Engineer: The target is a Nif3-like dinuclear metal center hexameric protein from Pseudomonadota, possibly just one domain of it, and the binder is a nanobody.

Target: MLQPARFKDYGPNGLQVEGRERIRRIVSGVTASRALIDAAIADGADAVFVHHGLFWRGQDGRVTGWMKQRLQRLLAHDINLFAYH

Starting nanobody: QVQLQESGGGLVQPGGSLRLSCAASGRIFRGRAMGWFRQAPGKGREFVASISSSGGSTDYTDSVKGRFTISRDNAKNTMYLQMNNLKPEDTATYYCARTLLVFGRVHEQFVSHWGQGTQVTVSS

Folding the sequences together gives this model.
């Protein structure tokens, strides 16, 4: 039985992966690729801002393969991921 | 499941006081900046006040400075807004927000969780 998520469809939800509370250094790009995430780590970024994130409509929600590797790197470094569309 | 719940709104006369509370459920409160936003009828939602996870950093929109005080009790997972010397322009729905500090400030676009809102009406 599906239950509608309260406020999930309300307004833009930019945060996809939660990291540290304070953001003082940002790296941006088009897609949350391995290369962009690695650049963010090397730059000491607190957040990555992209147009195409890790989570999107139609995705089945399983965290495997490249999704696992990218998610693991963001979480290990406490880096926020935002997607704007 | 309600993760942020506001309370303490109501009707007061100009010059009066109210204290809003935001109770967090689950473990979404600790380690996170929190804030209050408000929305008057027919207007966009605007920033009111923010507080860092420790309570050591606070920020206020200019129109409430000196009248409103944000605070938090991390043991109770609760944030507060003490509103003194209330004015008719403070009339709005007030929303609790769980968020981040971007260059030391809170912005609506980075809010991860919203409460349902509590009405504050300042009227004679």
């Amino acid at each position: 039985m599906l239950q509608p998520a309260r406020f999930k469809d309300y307004g833009p939800n930019g945060l996809q992966v939660e990291g540290r509370e304070r953001i003082r250094r940002i790296v941006s790009g088009v897609t949350a690729s391995r290369a962009l995430i690695d650049a963010a780590i090397a730059d000491g970024a607190d957040a990555v801002f992209v147009h195409h994130g890790l989570f999107w409509r139609g995705q089945d929600g399983r965290v495997t393969g490249w999704m696992k590797q990218r998610l693991q790197r963001l979480l290990a470094h406490d880096i926020n991921l935002f997607a704007y569309h | 499941q309600v993760q942020l719940q506001e309370s303490g709104g109501g009707l007061v006369q100009p010059g009066g006081s109210l204290r809003l509370s935001c109770a967090a459920s689950g473990r979404i409160f600790r380690g996170r900046a929190m804030g209050w936003f408000r929305q008057a009828p027919g207007k966009g939602r605007e920033f009111v006040a923010s507080i860092s996870s420790s309570g050591g950093s606070t920020d206020y929109t200019d129109s409430v400075k000196g009248r409103f005080t944000i605070s938090r009790d991390n043991a109770k997972n609760t944030m507060y807004l003490q509103m003194n010397n209330l004015k008719p322009e403070d009339t709005a729905t007030y929303y609790c927000a769980r968020t981040l500090l971007v260059f030391g400030r809170v912005h609506e676009q980075f809010v991860s969780h919203w409460g349902q809102g509590t009405q504050v009406t300042v009227s004679s």

How does the starting design sit?

Analyst: Every structure and outcome here comes from a structural model, so each is plausible but unconfirmed by measurement. Numbering is sequential along each chain, without an antibody scheme.

The nanobody's CDR3 lies along a target loop, where its L101 and F103 make backbone hydrogen bonds with target E21 and I23. Binder L100, V102, F103 and F110 cover a hydrophobic surface that includes target I23, I26, F49 and F82. Binder R32 in CDR1 and R98 in CDR3 form salt bridges with target E18, while binder S53 in CDR2 hydrogen-bonds to target E21.

Engineer: What does S52G/S53D/F110N do to the nanobody?

Analyst: It brings a large predicted loss, with no reliable placement on the target. Aspartate at binder 53 would put a negative charge beside target E21, and asparagine at 110 removes the ring lying against target F49 and F82. Either could be responsible. The starting design remains the current lead.

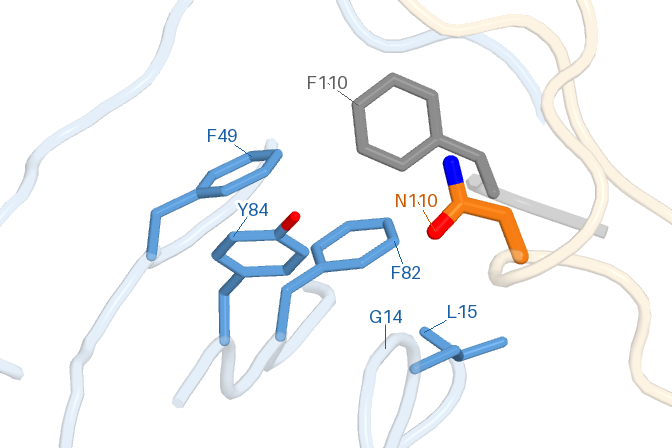
F110N near target F49 and F82, with the old side chain gray, the new one orange and target residues blue. The close-ups each come from a single predicted structure, whose polar contacts are dashed; the text follows the consensus of the predictions, so the two can differ.

Engineer: And A33V/S52L/L100W?

Analyst: This variant is superior by the score and becomes the current lead. Binder W100 keeps leucine's contacts with target E21 and I23, trades F82 for L15, E18 and N80, and hydrogen-bonds to N80 and the R20 backbone. Tryptophan offers both a broad surface and a donor. Binder V33 adds a backbone hydrogen bond to target E21, and L52 rests against target R22, which serine only grazes. The three replacements share the credit.

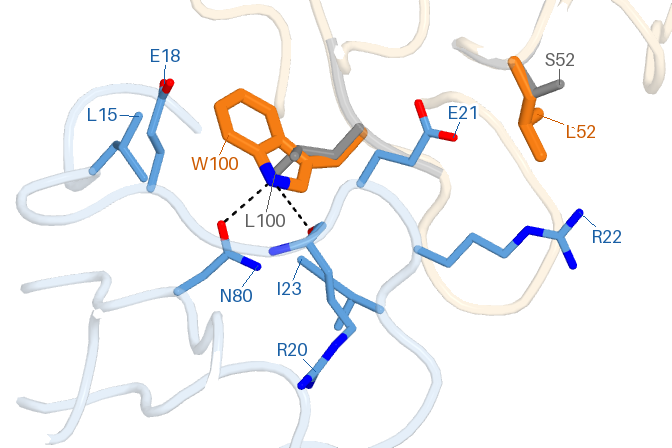
L100W and S52L near target R20, R22 and N80, with the old binder laid onto the new pose.

Engineer: What about R32V/R98N/F110Y?

Analyst: Predicted binding is much weaker, and the pose is uncertain. In the current lead, binder R32 hydrogen-bonds to the target G19 backbone and R98 pairs with target E18. Valine cannot supply that side-chain bond, nor asparagine the charge. Tyrosine also brings a hydroxyl toward the target's phenylalanines, so there are several suspects.

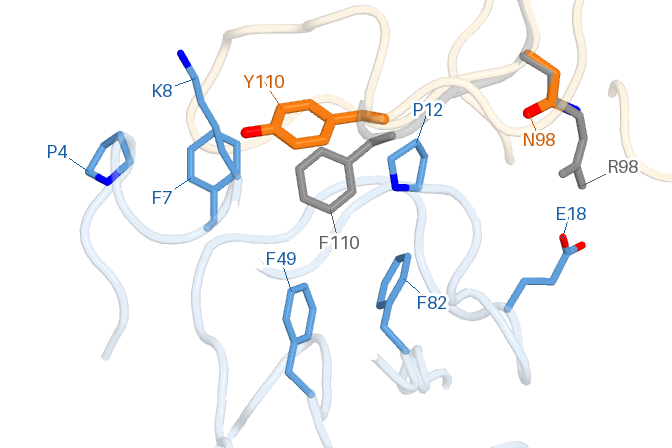
F110Y and R98N near target F49, F82 and E18, with the variant laid onto the earlier pose.

Engineer: How does W100N/L101T/Q109L fare?

Analyst: It is predicted to be highly damaging, leaving no dependable pose. Two small polar residues replace the binder side chains covering target L15, I23 and R22, which probably costs buried surface at the center of the interface. Binder Q109, which touches target K8, also loses its polar tip.

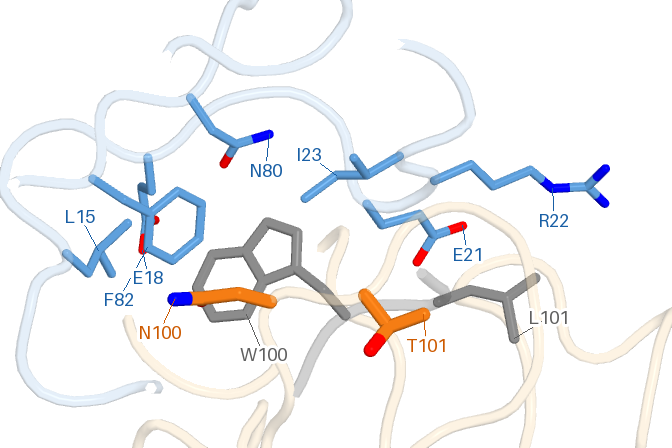
W100N and L101T near target L15, R22 and I23, with the variant laid onto the earlier pose.

Engineer: Suppose the replacements are V33L/F103Y/F110Y?

Analyst: That is expected to reduce affinity sharply. The pose shifts, and binder Y110 has no stable contact, whereas phenylalanine meets target F7, F49 and F82. Binder Y103 keeps its backbone bond to target I23 but loses F7, while L33 preserves valine's contacts. The added hydroxyls may suit this nonpolar surface poorly.

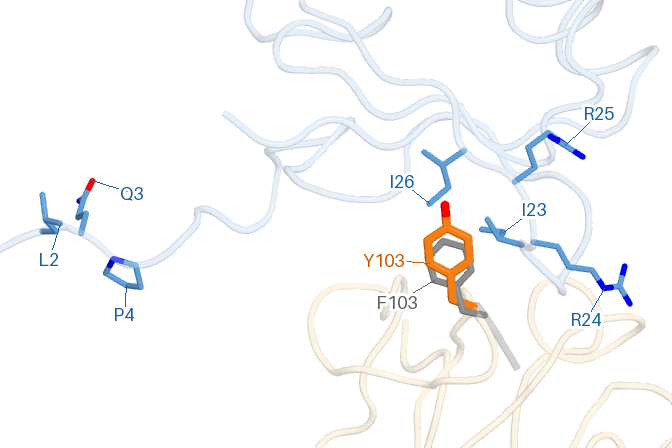
F103Y near target I23, R24 and I26.

Engineer: What happens with V33Y/W100Y/V102M?

Analyst: The variant is far inferior by the score, and its placement is unresolved. Larger side chains at binder 33, beside target E21, and at 102, against target F7 and I23, may crowd the interface. Tyrosine at 100 may also fail to reproduce tryptophan's hydrogen bonds.

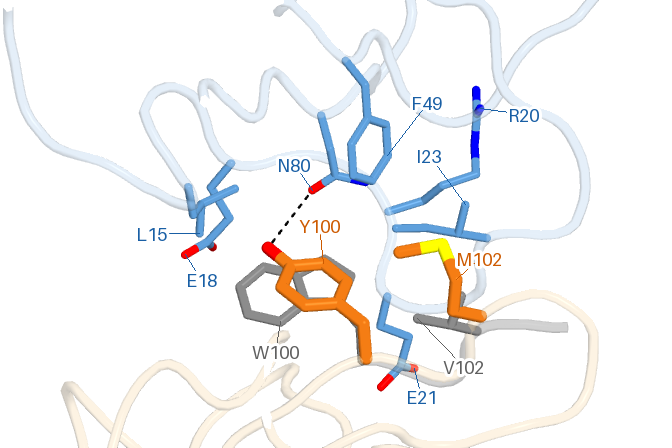
W100Y and V102M near target L15, I23 and N80.

Engineer: And R32M/F110H/V111L?

Analyst: A large predicted loss follows, with no trustworthy pose. Methionine cannot make binder R32's bond to target G19, and histidine is smaller and more polar than the ring facing target F7, F49 and F82. Binder V111 only brushes target P12, so leucine's part is unclear.

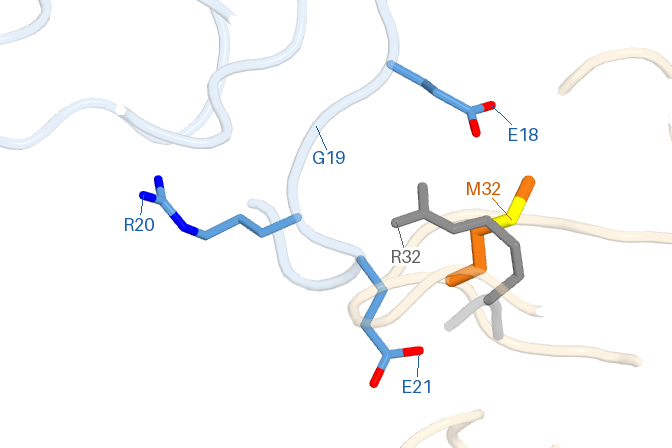
R32M near target E18, G19 and E21, with the variant laid onto the earlier pose.

Engineer: What does L52S/W100M/Q109G give?

Analyst: Predicted binding is far weaker. Binder M100 still covers target L15, E21 and I23, but lacks tryptophan's hydrogen bonds. Binder S52 hardly reaches target R22, G109 gives up target K8, and S53 loses its backbone bond to target E21. These losses may add up, and glycine could also loosen CDR3.

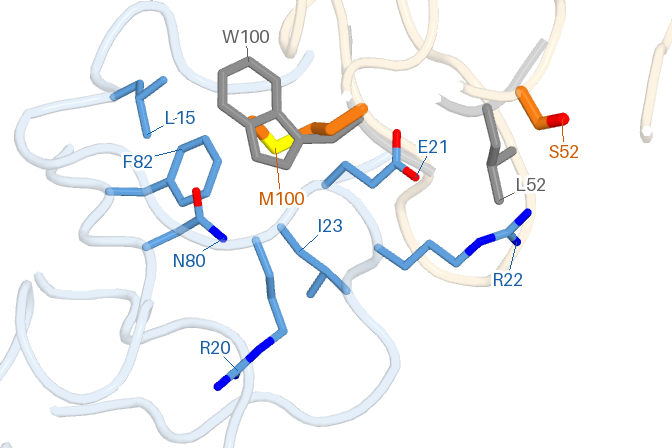
W100M and L52S near target L15, R22 and I23.

Engineer: How about V33Q/L101V/F110L?

Analyst: It is predicted to be very damaging, and no convincing pose emerges. Leucine at binder 110 offers the target's three phenylalanines less surface and no ring. Glutamine lengthens the side chain beside target E21, and valine shortens the one against target R22. Their effects cannot be separated here.

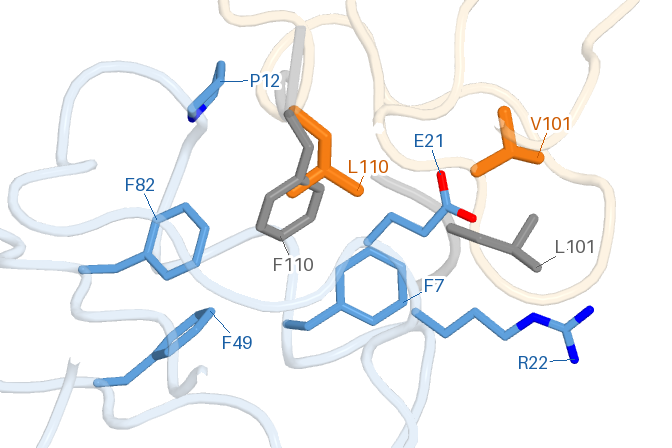
F110L and L101V near target F49, F82 and R22, with the variant laid onto the earlier pose.

Engineer: Where does S53L/S57L/F110N land?

Analyst: Far below the current lead by the score, without a settled pose. Leucine removes the binder S53 hydroxyl that bonds to target E21, and asparagine again faces an aromatic patch it is unlikely to cover. Binder S57 has only a marginal contact with target R22 to lose.

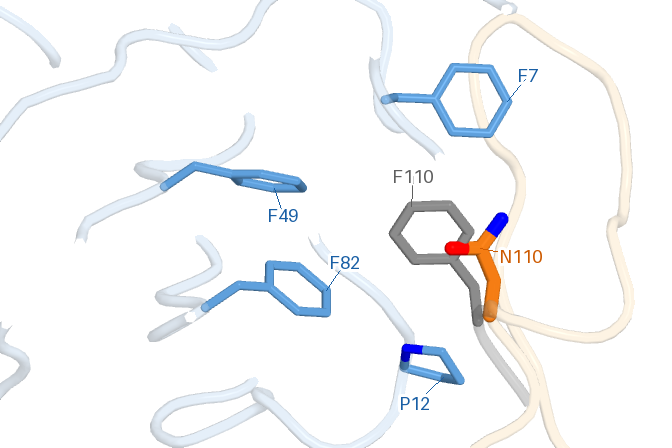
F110N near target F7, F49 and F82, with the variant laid onto the earlier pose.

Engineer: What about V33A/W100L/L101V?

Analyst: It is predicted to be tolerated, scoring about level with the current lead, which stays. Binder A33 keeps its contacts with target E21, and V101 keeps the backbone bonds to E21 and I23 while releasing R22. Binder L100 touches only target E21 and F82, and F110 loses target F49. The contacts don't explain why this costs so little, but tryptophan at 100 is evidently not essential.

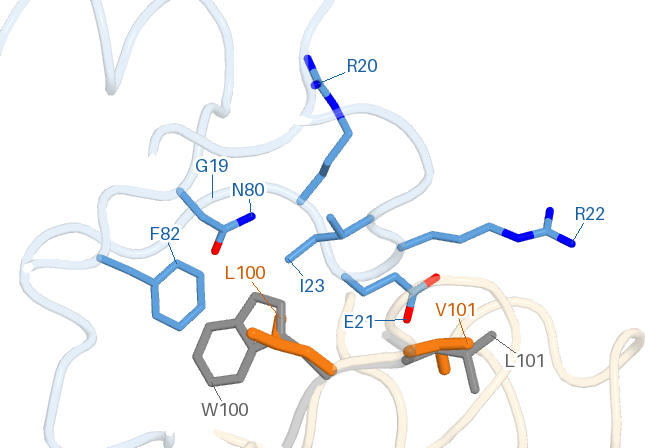
W100L and L101V near target E21, R22 and F82.

Engineer: And R32F/L52I/F110W?

Analyst: This is expected to enhance affinity, and it becomes the current lead. Binder W110 retains target F7, F49 and F82, adds Y10 and G11, and hydrogen-bonds to the backbone of F7 and Y10. Binder F32 lies against target E18 in place of arginine's bond to G19, while I52 only skims target E21 and R22.

Binder W100 and S112 gain contact with target P12, though W100 loses its E18 contact and R20 bond. The larger ring at 110 plausibly drives the gain, but no variant isolates it.

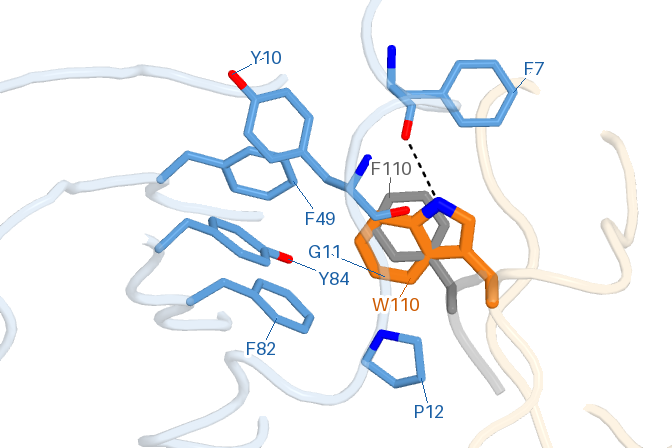
F110W near target F7, Y10, F49 and F82.

Engineer: What comes of S53A/L101I/Q109L?

Analyst: A large predicted loss. Binder A53 keeps the backbone bond to target E21 but lacks serine's side-chain bond. Binder I101 preserves leucine's contacts, and L109 stays peripheral. Elsewhere, binder V33 loses its bond to target E21, and H107 and W110 each lose an interaction with target F7. The missing hydroxyl may contribute to this wider loosening.

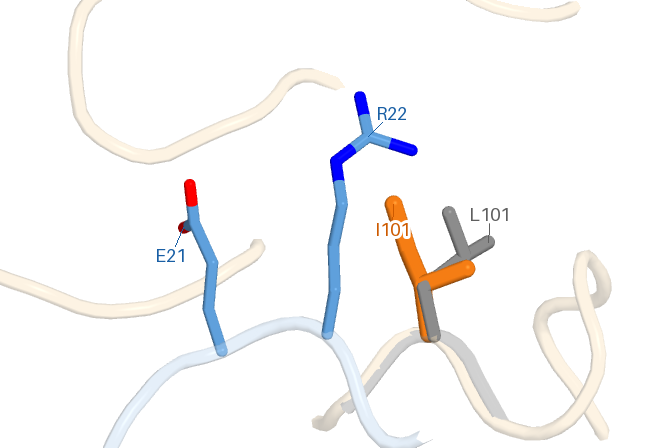
L101I beside target E21 and R22.

Engineer: How does R98A/V102I/F103Y compare?

Analyst: Predicted binding is much weaker, with no credible placement. Alanine removes binder R98's salt bridge to target E18. The other replacements enlarge binder residues already fitted against target F7 and its neighbors, so lost charge pairing and crowding are both possible causes.

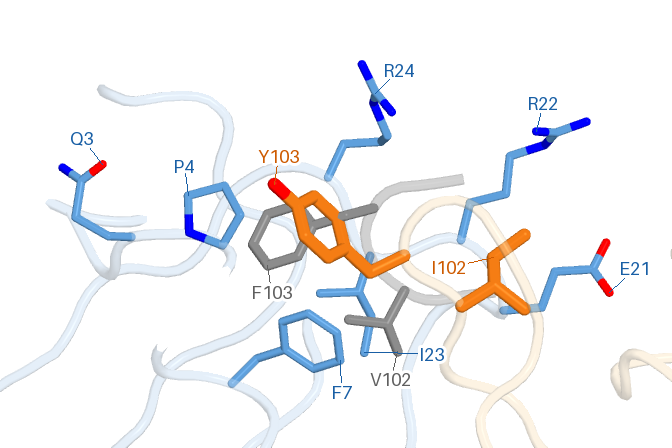
F103Y and V102I near target P4, F7 and I23, with the variant laid onto the earlier pose.

Engineer: And V33N/F103L/Q109L?

Analyst: It is far inferior by the score, and the pose is undetermined. Binder F103 spans target P4, F7, R24 and I26, which leucine may cover less well. Asparagine makes binder 33 polar beside target E21. Binder Q109 has only glancing contacts, though every variant replacing it fares badly.

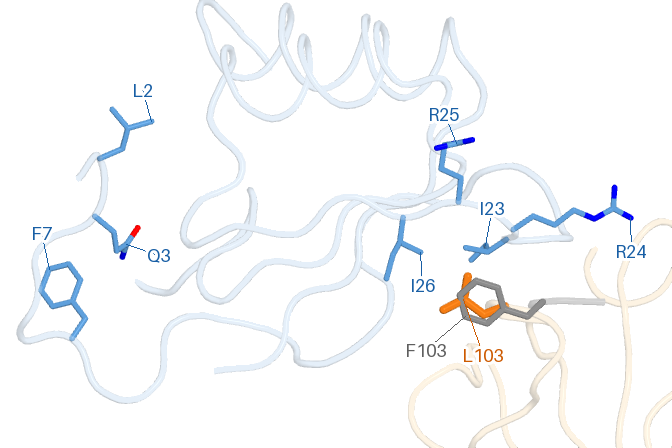
F103L near target F7, R24 and I26.

Engineer: What does F32W/I52T/L101F do?

Analyst: It is expected to reduce affinity substantially. Binder W32 scarcely meets target E18, where phenylalanine sits against it, and V33 loses its backbone bond to target E21. Binder T52 and F101 keep their predecessors' contacts. The bulkier ring may displace CDR1, but these modest changes don't fully explain the drop.

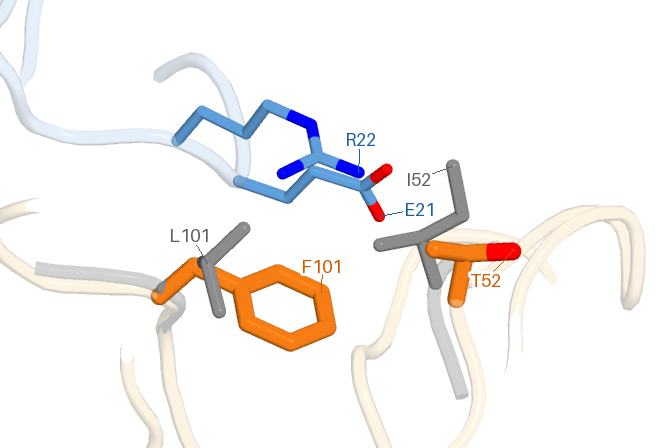
L101F and I52T beside target E21 and R22.

Engineer: What about S53R/R98Y/S112Y?

Analyst: The predicted loss is large, and no pose is well supported. The binder gives up both the S53 hydroxyl at target E21 and the R98 charge at target E18. Arginine could in principle pair with E21, but may be too long here, and tyrosine at binder 112 may crowd target P12.

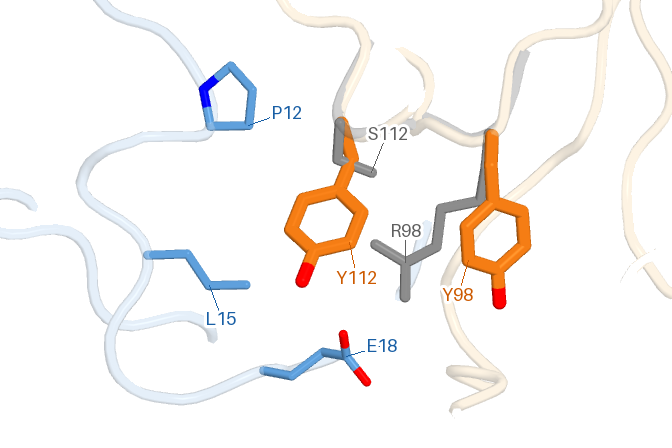
S112Y and R98Y near target P12 and E18, with the variant laid onto the earlier pose.

Engineer: And S57Q/W100R/F103I?

Analyst: This is predicted to be severely damaging. The nanobody adopts a different pose: binder R100 leaves target L15 and F82 for R24 and I26, I103 moves on to target V27 and S28, and Q57 has no lasting contact. A charge probably fits poorly in the largely hydrophobic site that tryptophan occupies.

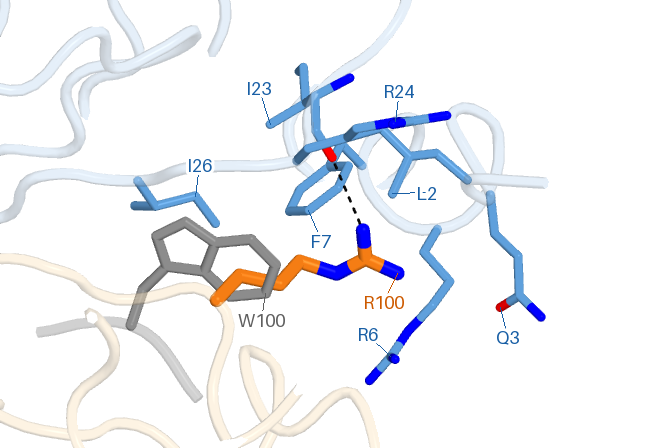
W100R near target I23, R24 and I26, with the old binder laid onto the new pose.

Engineer: Which design is best overall?

Analyst: The one carrying R32F/A33V/S52I/L100W/F110W. It is superior to the start by the score, with moderate confidence in its predicted interface.

Its sequence: QVQLQESGGGLVQPGGSLRLSCAASGRIFRGFVMGWFRQAPGKGREFVASIISSGGSTDYTDSVKGRFTISRDNAKNTMYLQMNNLKPEDTATYYCARTWLVFGRVHEQWVSHWGQGTQVTVSS

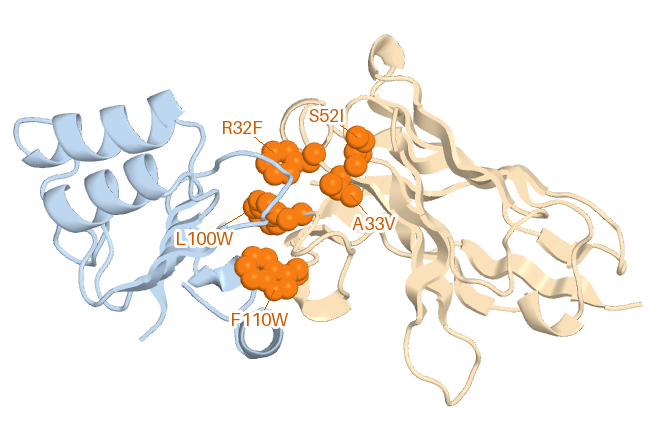
The whole final complex, with the target pale blue, the binder pale orange and side chains differing from the start as orange spheres.

Engineer: So what does this target want from a binder?

Analyst: The predictions favor a CDR3 whose backbone pairs with target E21 and I23 through binder 101 and 103, surrounded by hydrophobic side chains. That means tryptophan or leucine at binder 100, leucine or valine at 101, valine at 102 and phenylalanine at 103. At 110 they favor phenylalanine or, in the best design, tryptophan, covering target F7, F49 and F82.

Around this core they favor binder R98 for target E18, S53 for target E21, alanine or valine at 33, and phenylalanine or arginine at 32. They disfavor small polar or charged residues in the core, tyrosine at 103 or 110, bulk at 33, and removal of the S53 hydroxyl or R98 charge. Because every variant combines replacements, each single-position preference remains an inference.